User: What chemical problem does this site on a bacterial thioredoxin domain-containing protein pose for a nanobody?

The target sequence is MVRIDFFTKKDAEYSDYMRYIITNTLQEYGGEVTLNQIPENKATEEEISRYGIEVYPTIIVSGDNMDGFEKLEGMTRKADLINVMSMYDKK

The starting nanobody is QVQLQESGGGLVQAGGSLRLSCAASERITDDYLVGWFRQAPGREREFLAQIDWADGSTYYAESVKDRTTISRDNAKNTVYLEMNNLNADDTGIYFCAAVKLNRRLPGKVWQYWGQGTQVTVSS

The predicted pose of the binder on its target:
């Protein structure tokens, strides 16, 4: 199952746009996903260190019971998000 | 389960404005996104705007951003859509929708939908 962790910051450029890209993509995707929104002030130091969160917004795509993740920083197109999600959906 | 009810539709003159309301049956918490959509006869449902309940930040479809405002009244548990300079292409059924974040989503991200309110623009 695909997991999306969306690391956000209110004043960061593209945060609102990327939130829309996520909702628009998931509406079309149709598969079951876990979707988390993690504001900067709610992100744990472990999450930041694990994923190397350095800029906002950042989308982390992963799969349940899978090693690894894909990190998408800043402005990301719908097609790019779909491609990354497909890497984690098959398992 | 959140139930959504739109109001404020009806007949509007071209060049005029609309203000729609969407009331939720229970308190909307900070982990919600709320959006507005519309559907013209024979067309697919079109995204208009969304608002993040946590901080009030908004996003608008490019086609309507210059004349559209989404807003909320947290105390009234209500989201609004204002759109100015209406034309015939704005005729359709307007829907509000919501999703609760930070959970497993079973298929479609927008999980809660209102019944819709008709807006008809006359010349």
């Amino acid at each position: 199952m695909v997991r999306i962790d969306f690391f956000t910051k209110k004043d960061a450029e593209y945060s609102d746009y990327m939130r829309y890209i996520i909702t628009n993509t998931l509406q079309e995707y149709g598969g079951e996903v876990t979707l988390n929104q993690i504001p900067e002030n709610k992100a744990t130091e472990e999450e930041i260190s694990r994923y190397g969160i350095e800029v906002y917004p950042t989308i982390i795509v992963s799969g349940d019971n899978m090693d690894g993740f894909e990190k998408l920083e800043g402005m990301t197109r719908k097609a790019d998000l779909i491609n990354v999600m497909s890497m984690y959906d098959k398992k | 389960q959140v139930q959504l009810q739109e109001s404020g539709g009806g007949l509007v003159q071209a060049g005029g404005s609309l203000r729609l309301s969407c009331a939720a049956s229970e308190r909307i918490t900070d982990d919600y996104l709320v959006g507005w959509f519309r559907q013209a006869p024979g067309r697919e449902r079109e995204f208009l705007a969304q608002i993040d309940w946590a901080d009030g930040s908004t996003y608008y479809a490019e086609s309507v951003k210059d004349r559209t405002t989404i807003s909320r009244d947290n105390a009234k548990n209500t989201v609004y859509l204002e759109m100015n300079n209406l034309n015939a292409d704005d005729t359709g059924i307007y829907f509000c929708a919501a999703v609760k974040l930070n959970r497993r989503l079973p298929g479609k991200v927008w999980q809660y939908w209102g019944q819709g309110t008709q807006v008809t623009v006359s010349s």

Model: A binder has to cover a helix bearing charged, polar and aromatic side chains while also satisfying the backbone of a neighboring strand. Here CDR2 faces the target's helix around Arg19 and Tyr20, and CDR3 pairs with its strand at Val33 and Leu35. All structures and binding outcomes are predictions, with no measured affinities behind them.

Each design makes substitutions in the template, the best binder so far. Numbering is sequential along each chain and follows no antibody scheme.

User: What does Y59L do? Tyr59 in CDR2 rests against the target's Asp16, Tyr17 and Tyr20.

Model: Predicted affinity is much lower, and no reliable binding pose emerges. Leucine probably cannot cover this aromatic patch as a broad, flat ring does.

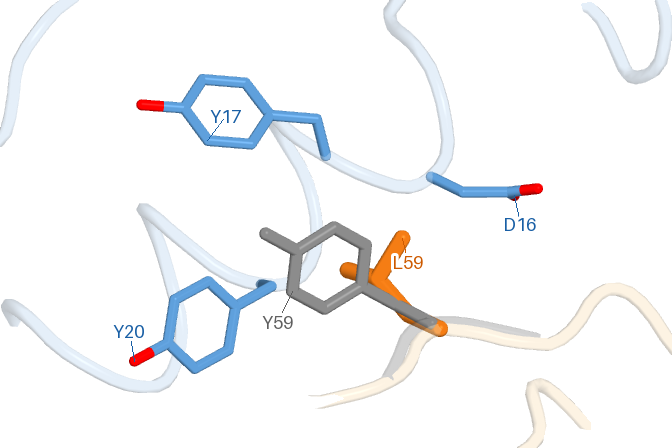
Close-up of Y59L with target Asp16, Tyr17 and Tyr20, showing the old side chain in gray, the new one in orange and target residues in blue. The close-ups each come from a single predicted structure, whose polar contacts are dashed; the text goes by what most predictions agree on, which may be fewer bonds.

User: And Q50N+R104Q? Gln50 in CDR2 touches the target's Tyr20 and hydrogen-bonds to its Thr23. Arg104 in CDR3 lies against target Met1 and Glu32, forming a salt bridge with the latter.

Model: Predicted binding is sharply reduced, leaving the pose uncertain. Asparagine shortens one polar reach and glutamine removes a charge, so either could be responsible.

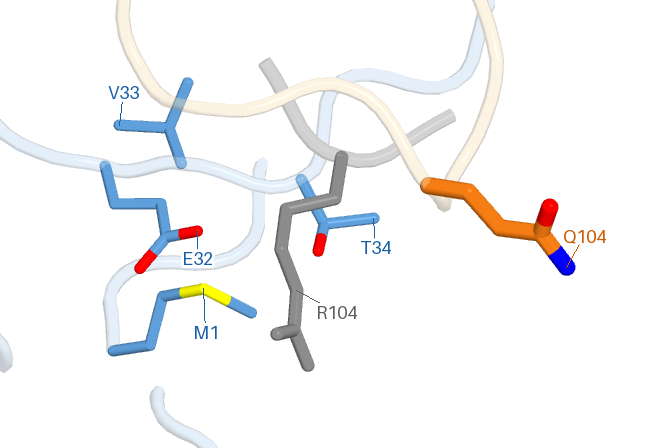
R104Q with target Met1, Glu32, Val33 and Thr34.

User: What about R104I alone, at that same contact with Met1 and Glu32?

Model: Predicted affinity is far lower, with no dependable pose. A short, branched hydrocarbon probably offers neither the reach nor the polarity suited to this acidic spot.

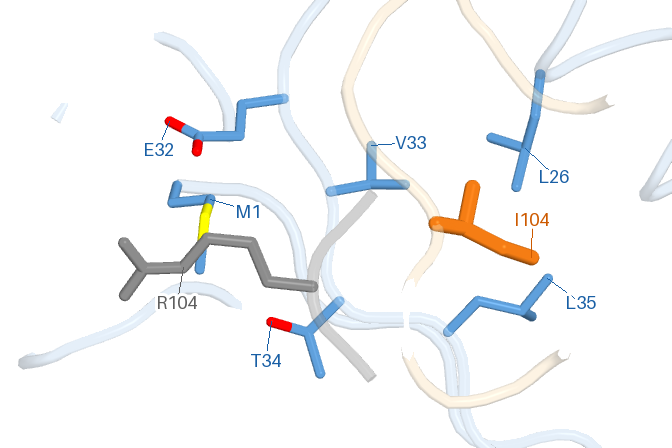
R104I with target Met1, Leu26 and Glu32 through Leu35.

User: How does S57E+N102D fare? Ser57 in CDR2 grazes the target's Asp16 and Arg19. Asn102 in CDR3 hydrogen-bonds to the target backbone at Leu35 and Gln37.

Model: Predicted binding is greatly reduced, and the nanobody has no clear placement. Glutamate may be repelled by Asp16, while aspartate loses asparagine's side-chain hydrogen-bond donor. The two effects cannot be separated.

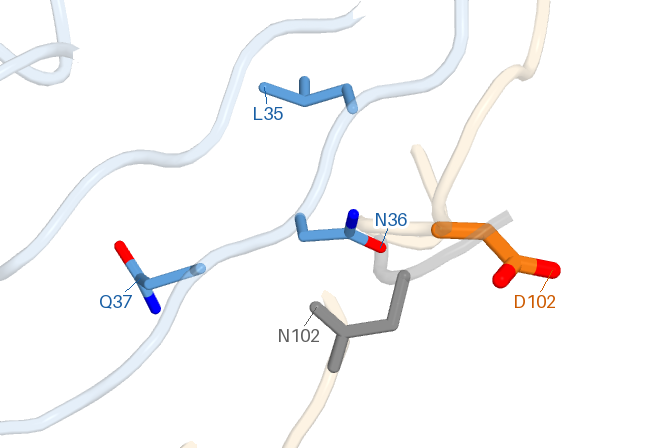
N102D with target Leu35, Asn36 and Gln37.

User: What happens with Y59H+L101I? Tyr59 covers the target's aromatic patch, and Leu101 in CDR3 sits against target Leu35 and Gln37.

Model: The pair has much lower predicted affinity and no trustworthy pose. Histidine's smaller, more polar ring may cover the patch poorly, though isoleucine's different shape could also contribute.

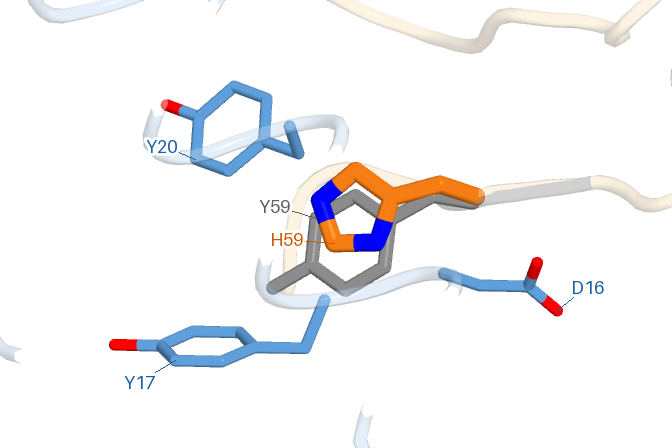
Y59H with target Asp16, Tyr17 and Tyr20.

User: The binder's Leu33, in CDR1, leans on the target's Arg19. What does L33M do?

Model: It leaves predicted binding strongly reduced and the complex poorly defined. Methionine is also hydrophobic, so leucine's particular shape may matter, but the contacts do not explain so large an effect.

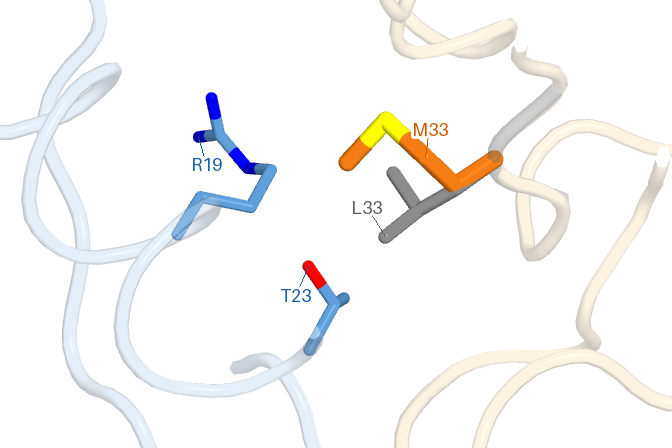
L33M with target Arg19 and Thr23.

User: And D52R? Asp52 in CDR2 lies against the target's Arg19, forms a salt bridge with it and hydrogen-bonds to target Gln37.

Model: Predicted affinity is far lower, without a settled pose. A long, positive side chain beside Arg19 likely brings both crowding and repulsion.

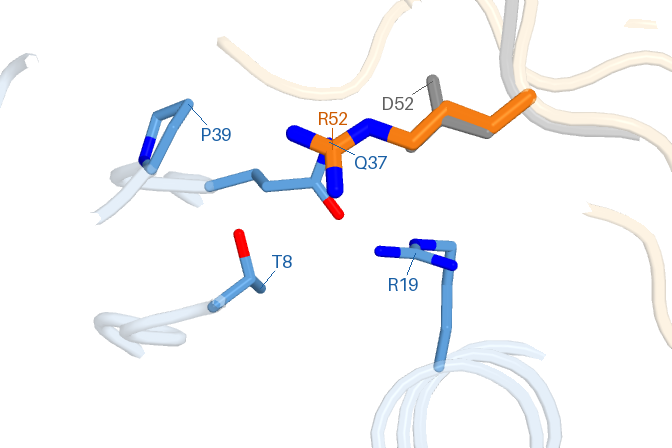
D52R with target Thr8, Arg19, Gln37 and Pro39.

User: What about V109I? Val109 in CDR3 contacts the target's Thr23, Leu26 and Gln27, and its backbone hydrogen-bonds to Gln27.

Model: Predicted binding is improved, and this design becomes the template. Ile109 keeps the same partners and the hydrogen bond. Its extra carbon probably fills the space along the helix better while preserving valine's branching.

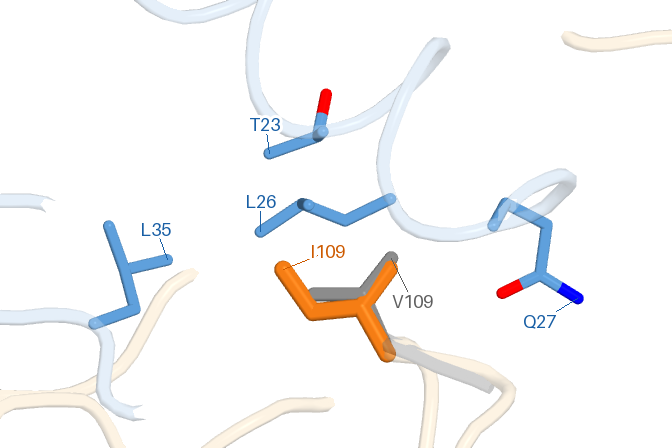
V109I with target Thr23, Leu26, Gln27 and Leu35.

User: How does L33F+D52S compare? Both original residues touch the target's Arg19, and Asp52 also bonds to its Gln37.

Model: Predicted affinity is much lower than the template's, and no convincing pose appears. Phenylalanine may crowd Arg19, or serine may be too short to reach Gln37.

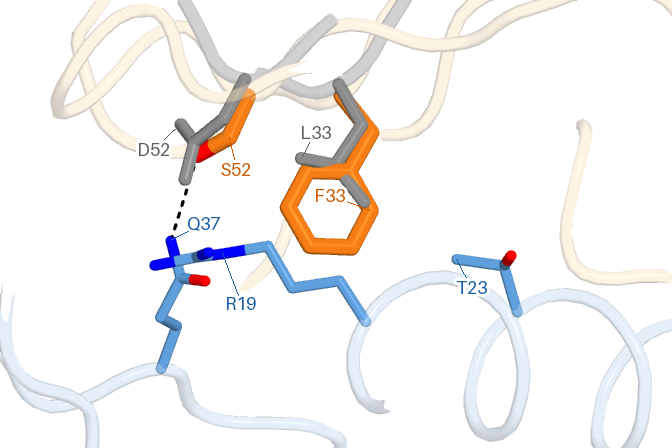
L33F+D52S with target Arg19, Thr23 and Gln37.

User: What if L33F is made alone, changing only the leucine against Arg19?

Model: Again predicted binding is greatly reduced and the pose is unresolved. Phenylalanine is sufficient for a large loss, so the previous design says little about serine. Together with methionine, this suggests a space closely matched to leucine.

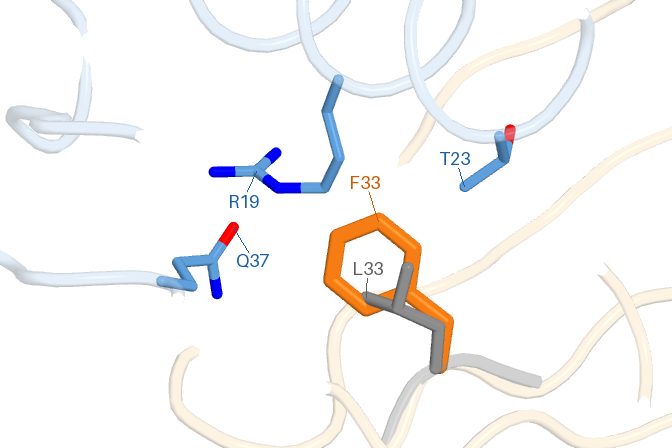
L33F with target Arg19, Thr23 and Gln37.

User: And N102G+R104G? Asn102 bonds to the backbone of the target's strand, while Arg104 touches target Met1 and pairs with Glu32.

Model: Predicted affinity is far lower, with no secure placement. Two glycines remove side-chain contacts and may loosen the stretch of CDR3 that follows the strand, although neither is tested alone.

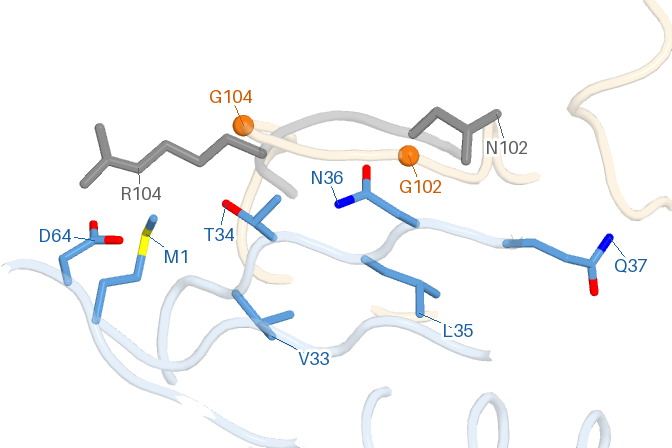
N102G+R104G with target Met1, Val33 through Gln37, and Asp64.

User: What does Q50L do where Gln50 meets the target's Tyr20 and Thr23?

Model: Predicted binding is heavily reduced, and the pose is in doubt. Leucine cannot hydrogen-bond to Thr23. Since it is also shorter, this position may need both glutamine's length and its amide.

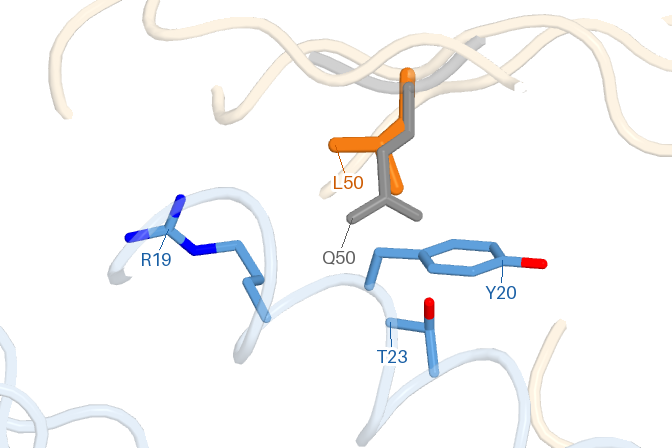
Q50L with target Arg19, Tyr20 and Thr23.

User: What about S57G+R103G? Ser57 only brushes the target's Lys10, Asp16 and Arg19. Arg103 in CDR3 makes a backbone-to-backbone hydrogen bond with target Leu35.

Model: Predicted affinity is higher, so both substitutions enter the template. Gly103 keeps the backbone bond, and Gly57 just skims Asp16. The binder's Asp55 gains a salt bridge to Arg19, but also approaches the like-charged Asp16 and loses a backbone hydrogen bond to Lys10. Tyr59 loses contact with Asp16. Shedding little-used side chains may let the loops settle better, though neither substitution can take the credit alone.

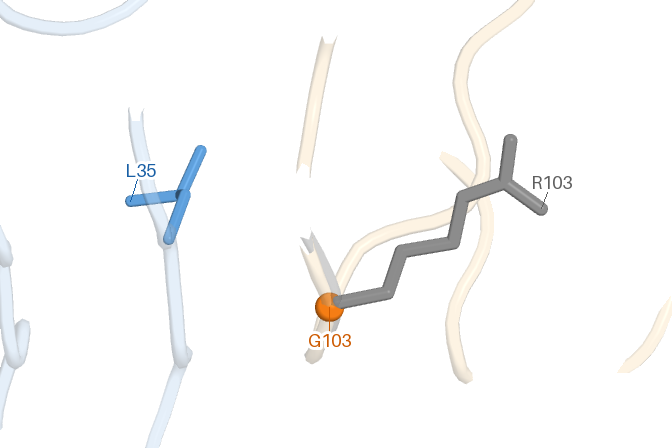
R103G with target Leu35.

User: How does D30Y+Y59L fare? Asp30 in CDR1 makes a glancing contact with the target's Lys42, and Tyr59 now rests on target Tyr17 and Tyr20.

Model: Predicted binding is much reduced, with no reliable pose. Y59L already caused a large loss alone, so the missing ring is a plausible cause, and the effect of D30Y remains unknown.

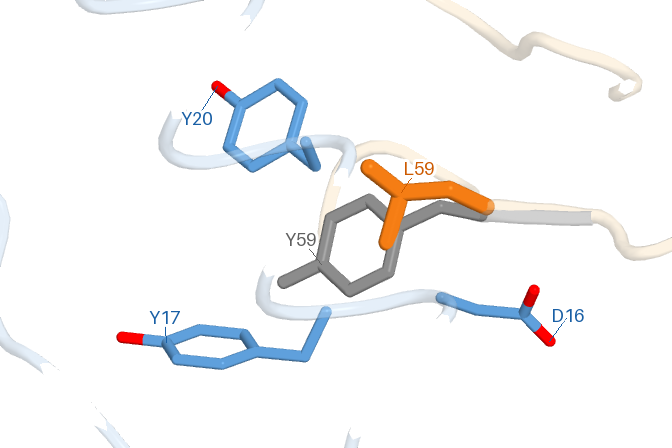
Y59L with target Asp16, Tyr17 and Tyr20.

User: And D52N+L101T? Asp52 has its salt bridge to the target's Arg19 and hydrogen bond to Gln37, while Leu101 contacts target Leu35 and Gln37.

Model: This pair has higher predicted affinity and becomes the template. Asn52 still touches Arg19 and bonds to Gln37, and Thr101 keeps leucine's partners while adding a hydrogen bond to Gln37. The salt bridges to Arg19 from positions 52 and 55 both disappear, so neither is essential here. Better polar pairing around Gln37 may explain the gain, but neither substitution is isolated.

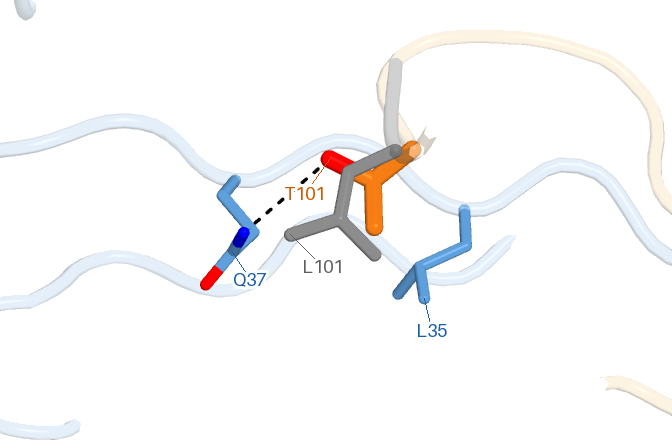
L101T with target Leu35 and Gln37.

User: What happens with T101V+I109P? Thr101 touches the target's Leu35 and bonds to its Gln37, and Ile109 lies along target Thr23, Leu26 and Gln27.

Model: Predicted binding is reduced, so the template stays. Val101 keeps both neighbors but, lacking a hydroxyl, bonds to Gln37 only backbone to backbone. Pro109 no longer reaches Thr23, and the binder's Asn102 loses its bond to the Gln37 backbone. Poorer polar pairing and thinner helix coverage could each contribute.

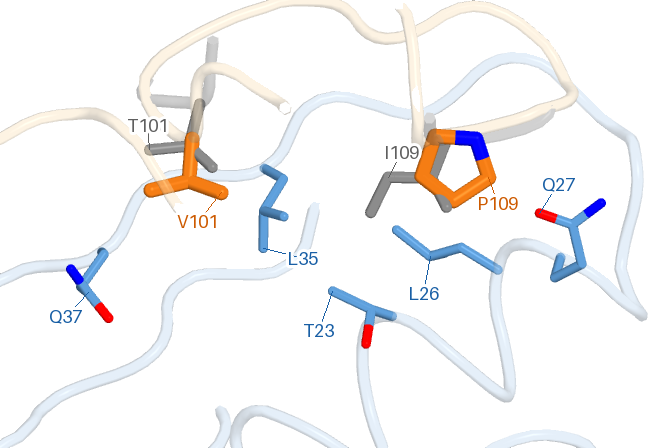
T101V+I109P with target Thr23, Leu26, Gln27, Leu35 and Gln37.

User: What about L33H+Y59E? Leu33 touches the target's Arg19, and in this template Tyr59 covers target Asp16, Tyr17 and Tyr20.

Model: Predicted affinity is far lower. The nanobody adopts a different pose, in which neither new residue holds a consistent contact with the target. Both replace packing surfaces with more polar groups, and glutamate may also be repelled by Asp16.

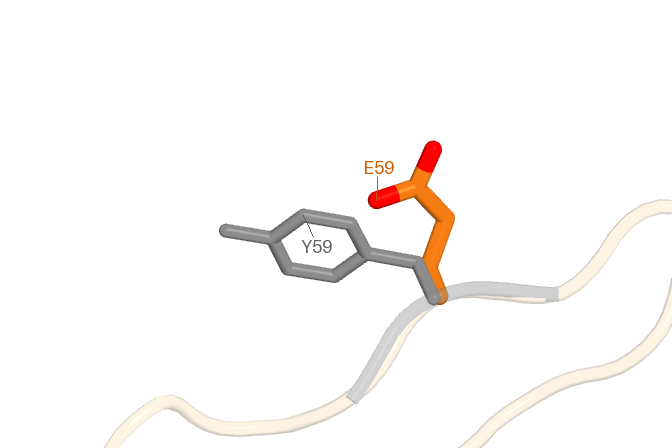
Close-up of Y59E in the binder.

User: And N52Q+W110L? Asn52 touches the target's Arg19 and bonds to its Gln37. Trp110 in CDR3 rests on target Thr23, with a backbone hydrogen bond to Gln27.

Model: Predicted binding is strongly reduced. Gln52 touches Arg19 and bonds to both it and Gln37, while Leu110 keeps the backbone bond and rests on Gln27 instead of Thr23. The binder's Leu33 gains contact with Thr23, and its Lys108 gains a backbone bond to target Tyr29.

Along the target's strand, however, Thr101 loses contact with Leu35, Asn102 loses its backbone bond to Leu35, and Leu105 no longer rests on Val33. Either substitution may shift CDR3, apparently costing more than the new contacts supply.

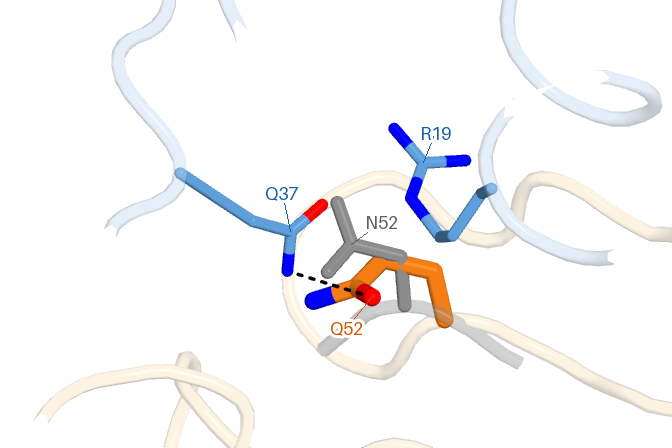
N52Q with target Arg19 and Gln37.

User: What does G57N do? Gly57 has only a faint contact with the target's Asp16.

Model: Predicted affinity is much lower. Asn57 now sits against Asp16, while the binder's Asp55 loses its packing on target Lys10. The added bulk may displace the CDR2 turn, though these small changes do not fully explain the loss.

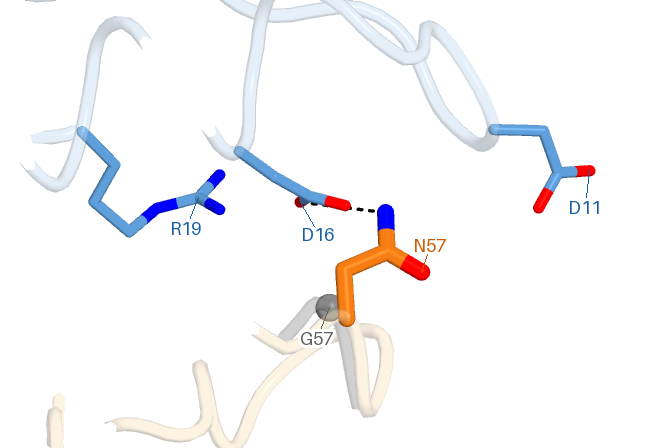
G57N with target Asp11, Asp16 and Arg19.

User: Which design is best overall?

Model: It is the template carrying D52N+S57G+L101T+R103G+V109I. Its predicted affinity is far higher than the starting nanobody's, and its interface is modelled with confidence.

Its sequence is QVQLQESGGGLVQAGGSLRLSCAASERITDDYLVGWFRQAPGREREFLAQINWADGGTYYAESVKDRTTISRDNAKNTVYLEMNNLNADDTGIYFCAAVKTNGRLPGKIWQYWGQGTQVTVSS

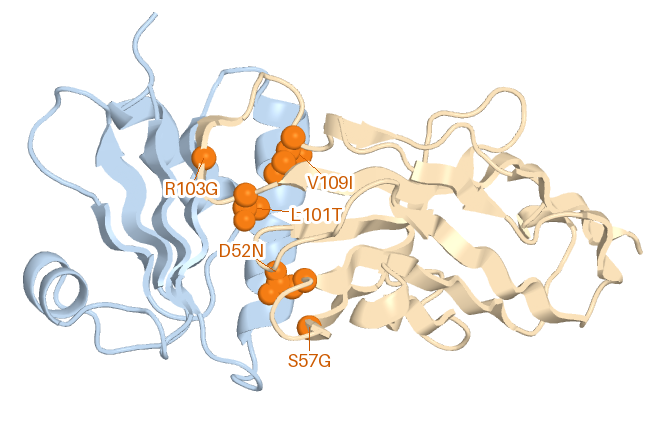
The whole final complex, with the target in pale blue, the binder in pale orange and side chains that differ from the start as orange spheres.

User: What does this target want from a binder?

Model: The predictions favor close coverage of the helix together with backbone pairing along the strand. On the helix, they favor the binder's Tyr59 over the target's Tyr17 and Tyr20, Leu33 against Arg19, and the long amide of Gln50 bonded to Thr23. Isoleucine at 109 suits the surface formed by target Thr23, Leu26 and Gln27. Phe47, Lys108 and Trp110 add helix contacts, though none is tested alone.

On the strand, the binder's Asn102, Gly103 and Leu105 supply backbone hydrogen bonds to target Leu35 and Val33, and Arg104 is worth keeping beside target Met1. Compact polar groups, Asn52 and Thr101, are favored together around target Gln37, as are glycines together at 57 and 103.

The predictions argue against losing the tyrosine at 59, reshaping Leu33, placing hydrocarbons at 50 or 104, putting arginine at 52, or adding bulk at 57. They also warn against gaining local contacts at the expense of the strand pairing.